Interviewer: The target is a PBECR2 nuclease fold domain-containing protein from Cohaesibacter: MAKEEVIEIGELPIDKINRALDTELDPGMLVLTPGSARHVKKSHPDEYDQCLPHLQKVISDPSYIGDDFRNKGKFELVRPVQGFDGQSILVAVVTEPDEKGNYRVASFYPVSQAKVDKRRQKGTLVIAR

The starting design is a 63-residue minibinder: SMKAIRAAMALLRAIDNYLQVVRDSPGDDDSIERALDGVGFAYYELLTQLEREAAEALEEGNQ

Predicted starting complex, target first:
Amino acid sequence: MAKEEVIEIGELPIDKINRALDTELDPGMLVLTPGSARHVKKSHPDEYDQCLPHLQKVISDPSYIGDDFRNKGKFELVRPVQGFDGQSILVAVVTEPDEKGNYRVASFYPVSQAKVDKRRQKGTLVIAR
Amino acid sequence: SMKAIRAAMALLRAIDNYLQVVRDSPGDDDSIERALDGVGFAYYELLTQLEREAAEALEEGNQ
Repeated sequence: MAKEEVIEIGELPIDKINRALDTELDPGMLVLTPGSARHVKKSHPDEYDQCLPHLQKVISDPSYIGDDFRNKGKFELVRPVQGFDGQSILVAVVTEPDEKGNYRVASFYPVSQAKVDKRRQKGTLVIAR
Repeated sequence: SMKAIRAAMALLRAIDNYLQVVRDSPGDDDSIERALDGVGFAYYELLTQLEREAAEALEEGNQ
């Protein structure tokens, strides 16, 4: 019945992303679509409400940027968040913008420092500069 | 519509990738979880597109 709305998260740090991933992505707004929100609520039901208020900070000031080479077409922004027991929040973003030039959240959830460290060791997550 | 077809193909590719990761890397929980998350994203992208198209068809039929 009620129509779900797109949530605007914020402008991507596109220069940092392009430097980290060696890409030439265009600037754009990151949005959370109704489909993406339903996905995250289903997949991470205990964490959706906890992470959502922090997404703007994660994307505006990421500590790490990565490429999900197993699932091409996405990149990841990762930042430690106070009050998450030493965990970070990961925001996965669809690399291809939509027809309006907006980028879509693919997923978001907390990640342990152990997982961050493993990805750093593999080289699939790099320090954002 | 072409949007729905593209979303369906993306879901099929995500499923194929998930099955391949499980087959090739059965002990790599991180890779498996990320591939499964990819299926979930593609699934809901298709579902919401189909819901939009169904809603649009109902509006057109009511005009």

Where do they meet?

Designer: The structures and binding changes all come from computation, with no laboratory measurement. The binder mainly uses its second helix. Its D37 hydrogen-bonds to target H39, H44 and S107, while F41 rests against target H39, V94 and A106. Around them, binder D30, E33, E45 and E51 form salt bridges with target R119, K115, R104 and R38, respectively.

Interviewer: Call the best design so far the parent. Does the binder bind better with M2E/L19I/Y44D?

Designer: No, it is predicted to bind worse, so the parent stays. Binder Y44 lies against target G35, R38, H39 and K42. Aspartate gains a salt bridge to K42 but loses G35, so a new charge pair is no guarantee of improvement. Binder positions 2 and 19, in the first helix, make no stable target contact, though they may share the blame.

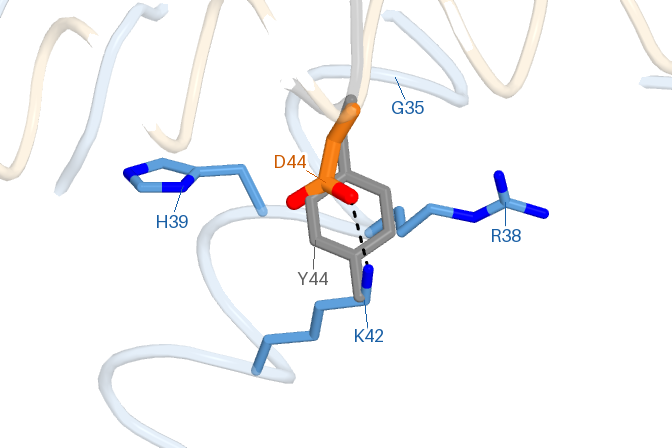
Y44D beside target G35, R38, H39 and K42, with the old side chain gray, the new one orange and target residues blue. In every panel, a dashed line is a polar contact in that particular model; only those that persist from model to model count as bonds in the text.

Interviewer: Is binding worse or better with S31R?

Designer: Better, by prediction, and this variant becomes the parent. The serine, on the second helix, only grazes target R70. Arginine lies against R70 and forms a salt bridge with target D68. Those gains apparently outweigh having two positive charges close together.

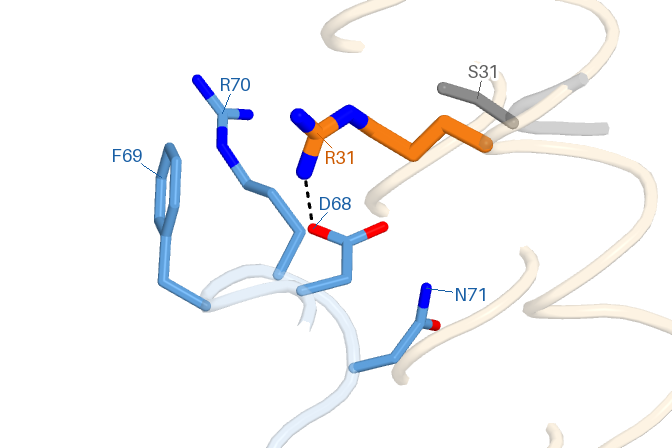
S31R near target D68, F69, R70 and N71.

Interviewer: Verdict on D30E/F41K/E45R?

Designer: Strongly detrimental in the model, which cannot place the binder reliably. In the parent, D30 pairs with target K115 and R119, F41 sits against hydrophobic target V94 and A106, and E45 pairs with target R104. Burying a lysine and facing arginine toward arginine are both plausible costs, but this variant cannot separate them.

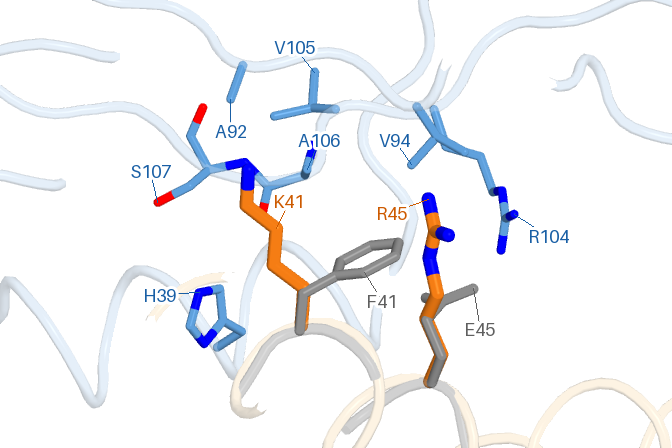
E45R and F41K overlaid on the parent's pose, near target H39, V94, R104 and A106.

Interviewer: What is the impact of D37N on binding strength?

Designer: Predicted strength falls sharply. Asparagine keeps the backbone hydrogen bond to target H39 but loses the side-chain bonds to target H39 and S107. Since the two residues are nearly the same size, this spot probably needs the carboxylate's charge and its ability to accept hydrogen bonds at both oxygens.

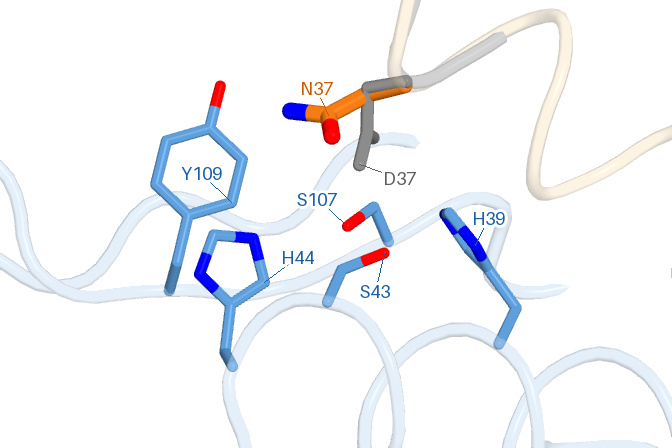
D37N among target H39, H44, S107 and Y109.

Interviewer: Is the effect of K3L/E45R/L47P on affinity positive, negative or null?

Designer: The computed effect is very negative, leaving no dependable bound arrangement. The mutations remove the charges that pair binder K3 with target E99 and binder E45 with target R104. Binder L47 hardly reaches target R38, but proline lacks the backbone hydrogen a helix needs and could distort this stretch.

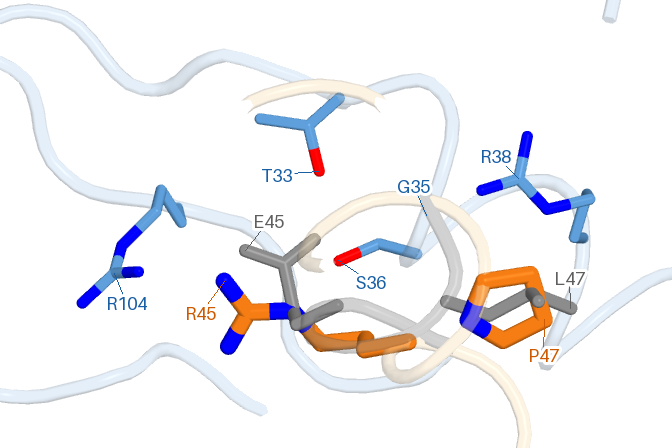
E45R and L47P near target T33, R38 and R104.

Interviewer: Could V21A/G40L/E45P cost the binder some grip?

Designer: Yes, the predicted grip loosens greatly, and the binder's position becomes uncertain. Binder V21 only brushes target R70 and N71. Binder G40 sits just by target H39, where leucine may not fit. Proline at 45 gives up the side chain that engages target T33 and R104, and may also bend the helix.

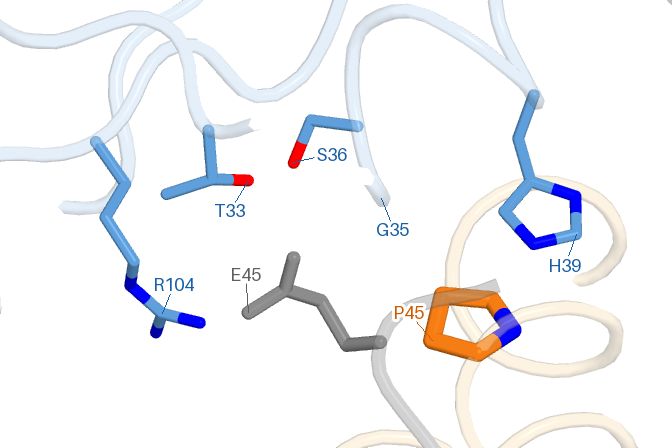
E45P beside target T33, S36 and R104.

Interviewer: Does the binder bind better with R34Y/L47Q/E60G?

Designer: Yes, better in the prediction, and all three join S31R in the parent. Binder R34 has salt bridges to target D68 and E76 but sits near the positive target R119. Tyrosine avoids that repulsion, hydrogen-bonds to E76 and spreads across target D68, F69, K74 and A92. Binder Q47 adds a hydrogen bond to target R38, while position 60 has no lasting contact. The ring looks well suited to this mixed surface, although its contribution is not isolated.

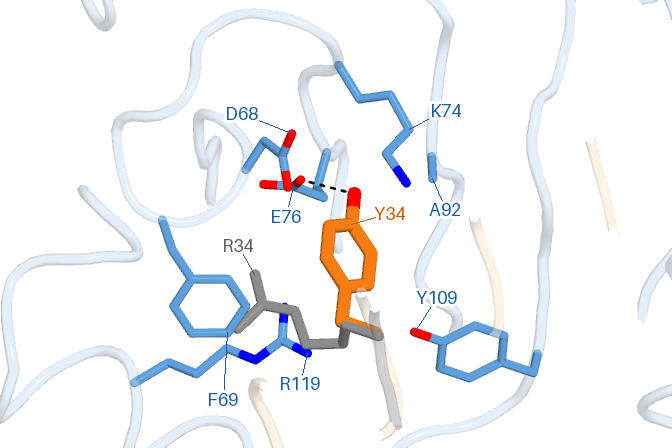
R34Y among target D68, F69, K74, E76, A92 and R119.

Interviewer: Is binding worse or better with R52Y?

Designer: Worse, as modelled. Binder R52 has no consistent partner, and tyrosine reaches the target's K3. Elsewhere, however, binder D30 loses its packing against target K115, and binder Y34 loses target A92. The new contact at the edge may come at the expense of the existing fit.

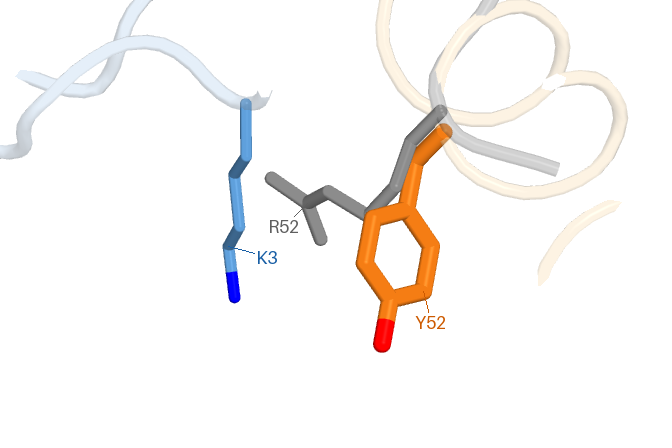
R52Y beside target K3.

Interviewer: Verdict on R31S/Y34R/Y44D?

Designer: Predicted to be highly detrimental. Binder R31 rests on target F69 in this parent, and serine gives that up. Arginine at 34 exchanges the ring's broad contact for its old salt bridges, again close to target R119. Binder D44 pairs with target K42 but loses G35. The first helix gains contacts with target R70 and N71, apparently without making up the difference.

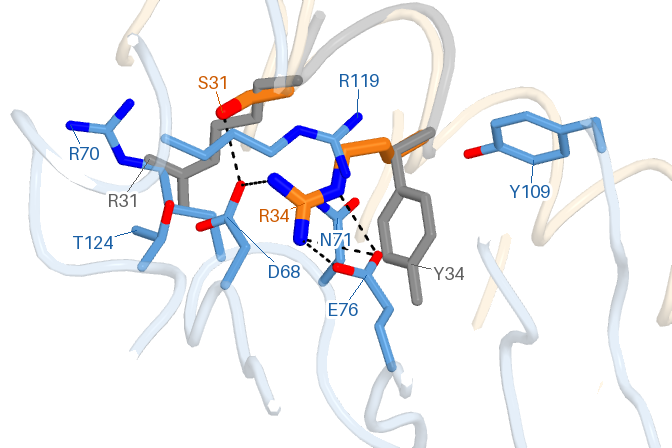
Y34R and R31S near target D68, R70, E76 and R119.

Interviewer: How does R31W affect binding strength?

Designer: Computed strength drops steeply. Tryptophan settles against target R70 instead of F69, and binder D30 and Y34 lose their packing against target K115 and A92, respectively. Bulk alone seems no substitute for arginine's flexible, charged side chain.

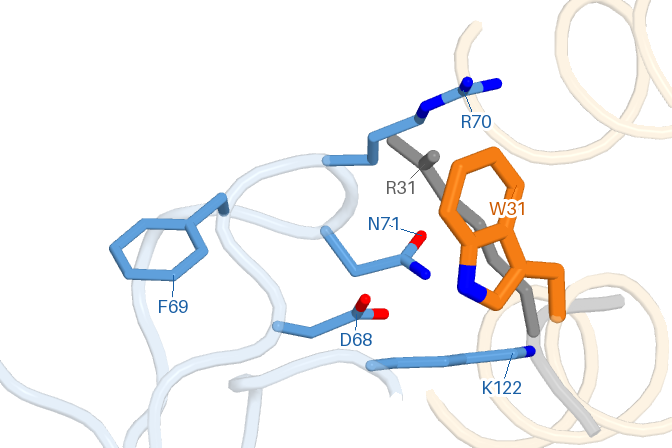
R31W beside target D68, F69 and R70.

Interviewer: Is the effect of D30E on affinity positive, negative or null?

Designer: Negative, by prediction. Glutamate keeps the salt bridge to target R119 but no longer lies against target K115. Binder D28 also loses its salt bridge to target K122, and binder Y34 loses target D68 and A92. The charge is unchanged, so the extra length probably disturbs the local fit.

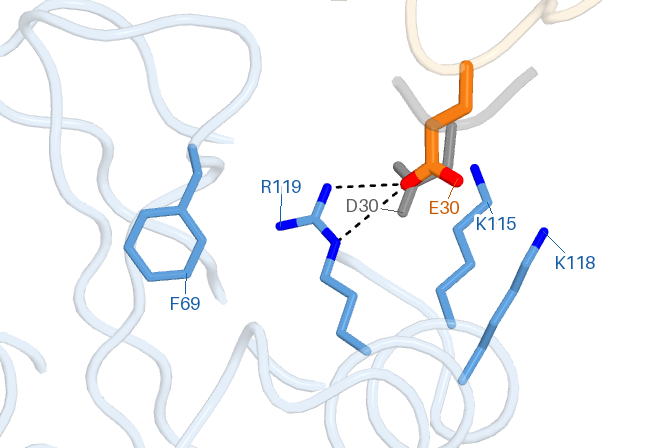
D30E near target K115, K118 and R119.

Interviewer: Could R31S/Y34R/Q47L cost some grip?

Designer: Yes, the modelled grip loosens. Restoring these starting residues removes binder R31's contact with target F69, the tyrosine's broad packing, and binder Q47's hydrogen bond to target R38. Hydrogen bonds from binder N17 and S25 to target R70 return, yet the comparison supports R31, Y34 and Q47 as a group.

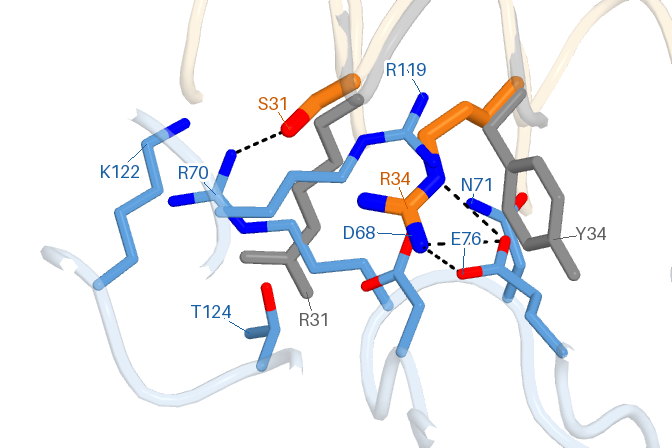
Y34R and R31S beside target D68, R70, N71, E76 and R119.

Interviewer: Does the binder bind better with D30W?

Designer: No, it is expected to bind far worse. Tryptophan touches target K115 and R119 but cannot form the salt bridge to R119. Together with the milder loss from glutamate, this suggests that position 30 needs both a negative charge and a short side chain.

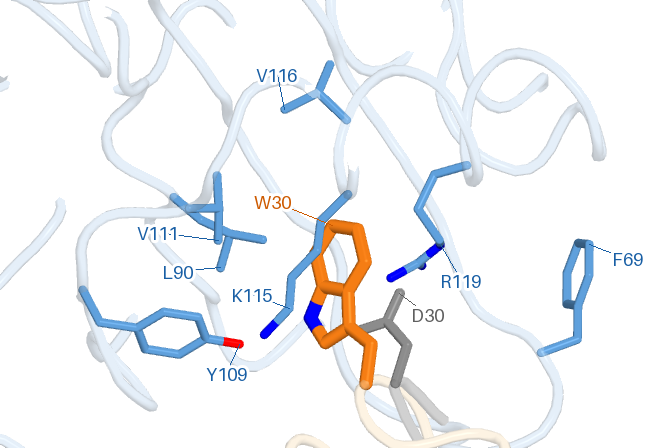
D30W among target F69, Y109, K115 and R119.

Interviewer: Is binding worse or better with E33K/G40T/E45T?

Designer: Much worse in the prediction, with no trustworthy docking. Lysine at 33 puts a positive charge where glutamate pairs with target K115. Threonine at 40 adds a branched side chain beside target H39, and at 45 it cannot supply the salt bridge to target R104. Any of these could contribute.

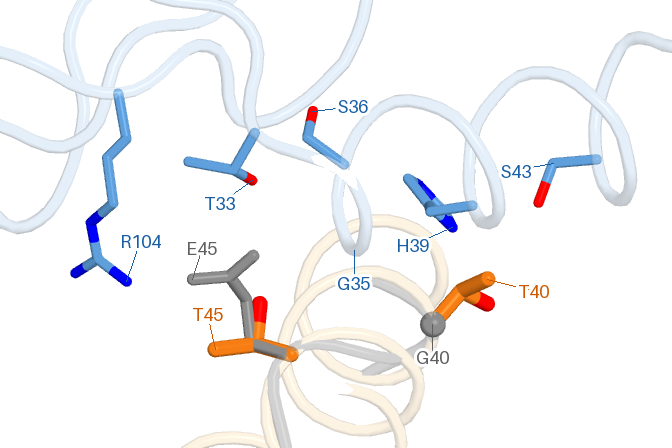
E45T and G40T overlaid on the parent's pose, near target T33, S36, H39 and R104.

Interviewer: Verdict on K3R/Y34M/E45K?

Designer: Severely detrimental as computed, and the complex is too uncertain to read new contacts. Binder K3 only skims target E99, and arginine keeps its charge. Methionine at 34 lacks tyrosine's ring and the hydroxyl suited to target E76. Lysine at 45 reverses the charge facing target R104. Each variant that replaces E45 has fared badly, though always alongside other mutations.

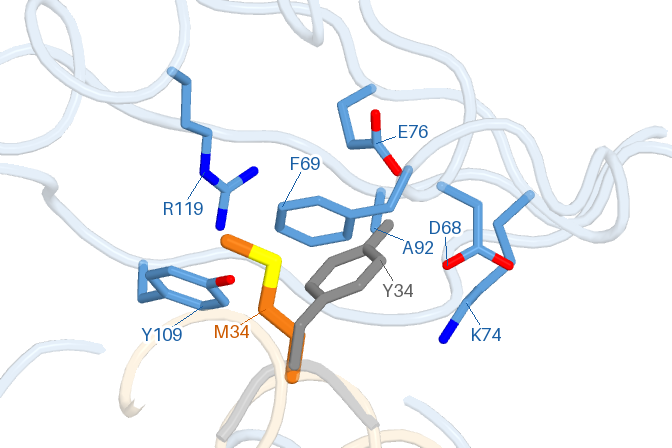
Y34M overlaid on the parent's pose, among target D68, F69, K74, E76 and A92.

Interviewer: What is the impact of A7L/Y44S/E59K on binding strength?

Designer: Predicted strength increases, and this becomes the parent. Serine at 44 still touches target R38 and H39 but gives up G35 and K42. Binder G40 gains a backbone hydrogen bond to H39, while binder E45 and Q47 lose hydrogen bonds to target T33 and R38 but gain packing against R104 and R38. A small, neutral residue may let the helix settle in a way aspartate does not. Positions 7 and 59 make no persistent target contact, but could act through the binder's fold.

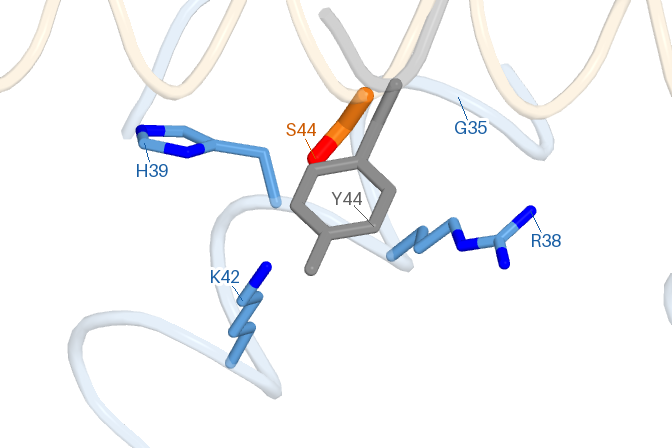
Y44S beside target G35, R38, H39 and K42.

Interviewer: Is the effect of D28T on affinity positive, negative or null?

Designer: Strongly negative in the model, which finds no convincing placement. Binder D28, in the loop between the helices, forms a salt bridge with target K122 that threonine cannot make. That contact alone may not explain so large a loss; aspartate might also stabilize the start of the second helix.

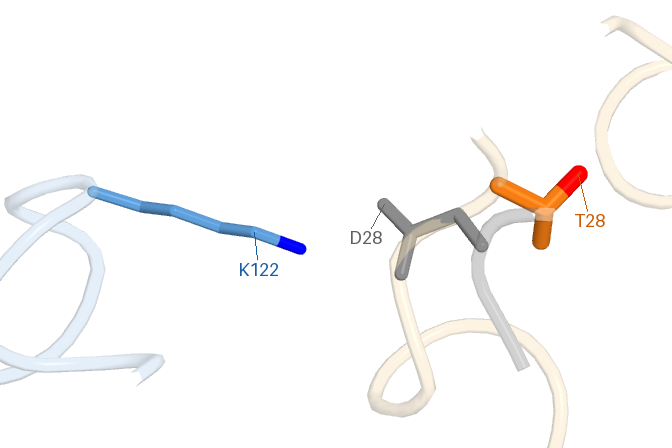
D28T overlaid on the parent's pose, beside target K122.

Interviewer: Which design comes out best?

Designer: The one carrying A7L/S31R/R34Y/Y44S/L47Q/E59K/E60G, with a confidently modelled interface and far better predicted binding than the start: SMKAIRLAMALLRAIDNYLQVVRDSPGDDDRIEYALDGVGFAYSELQTQLEREAAEALKGGNQ

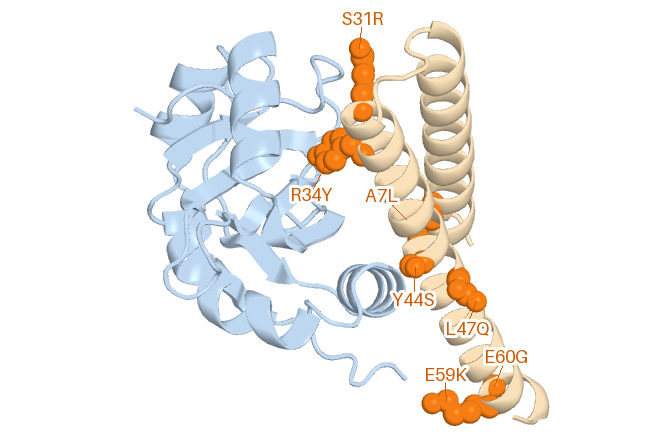
The whole final complex, with the target pale blue, the binder pale orange and side chains that differ from the start as orange spheres.

Interviewer: What does this target want from a binder?

Designer: The predictions favor a helix that presents acidic side chains to the target's basic ones. Single mutations make the clearest case for three binder aspartates: D28 facing target K122, D30 facing target K115 and R119, and D37 bonding to target H39, H44 and S107. Binder E33 and E45, paired with target K115 and R104, and the hydrophobic F41 against target V94 and A106 also look worth keeping, though that evidence comes from combined mutations.

At binder position 31, arginine is favored over serine or tryptophan. Tyrosine at 34 against target F69 and E76, glutamine at 47 beside target R38, and serine at 44 are each favored as part of a group.

The predictions argue against neutralizing those aspartates or lengthening D30. More tentatively, they discourage positive charge at 33, 41 or 45, aspartate at 44, bulk at G40 and proline within the binding helix. An added contact, such as the one from tyrosine at 52, seems worthwhile only if the rest of the interface keeps its fit.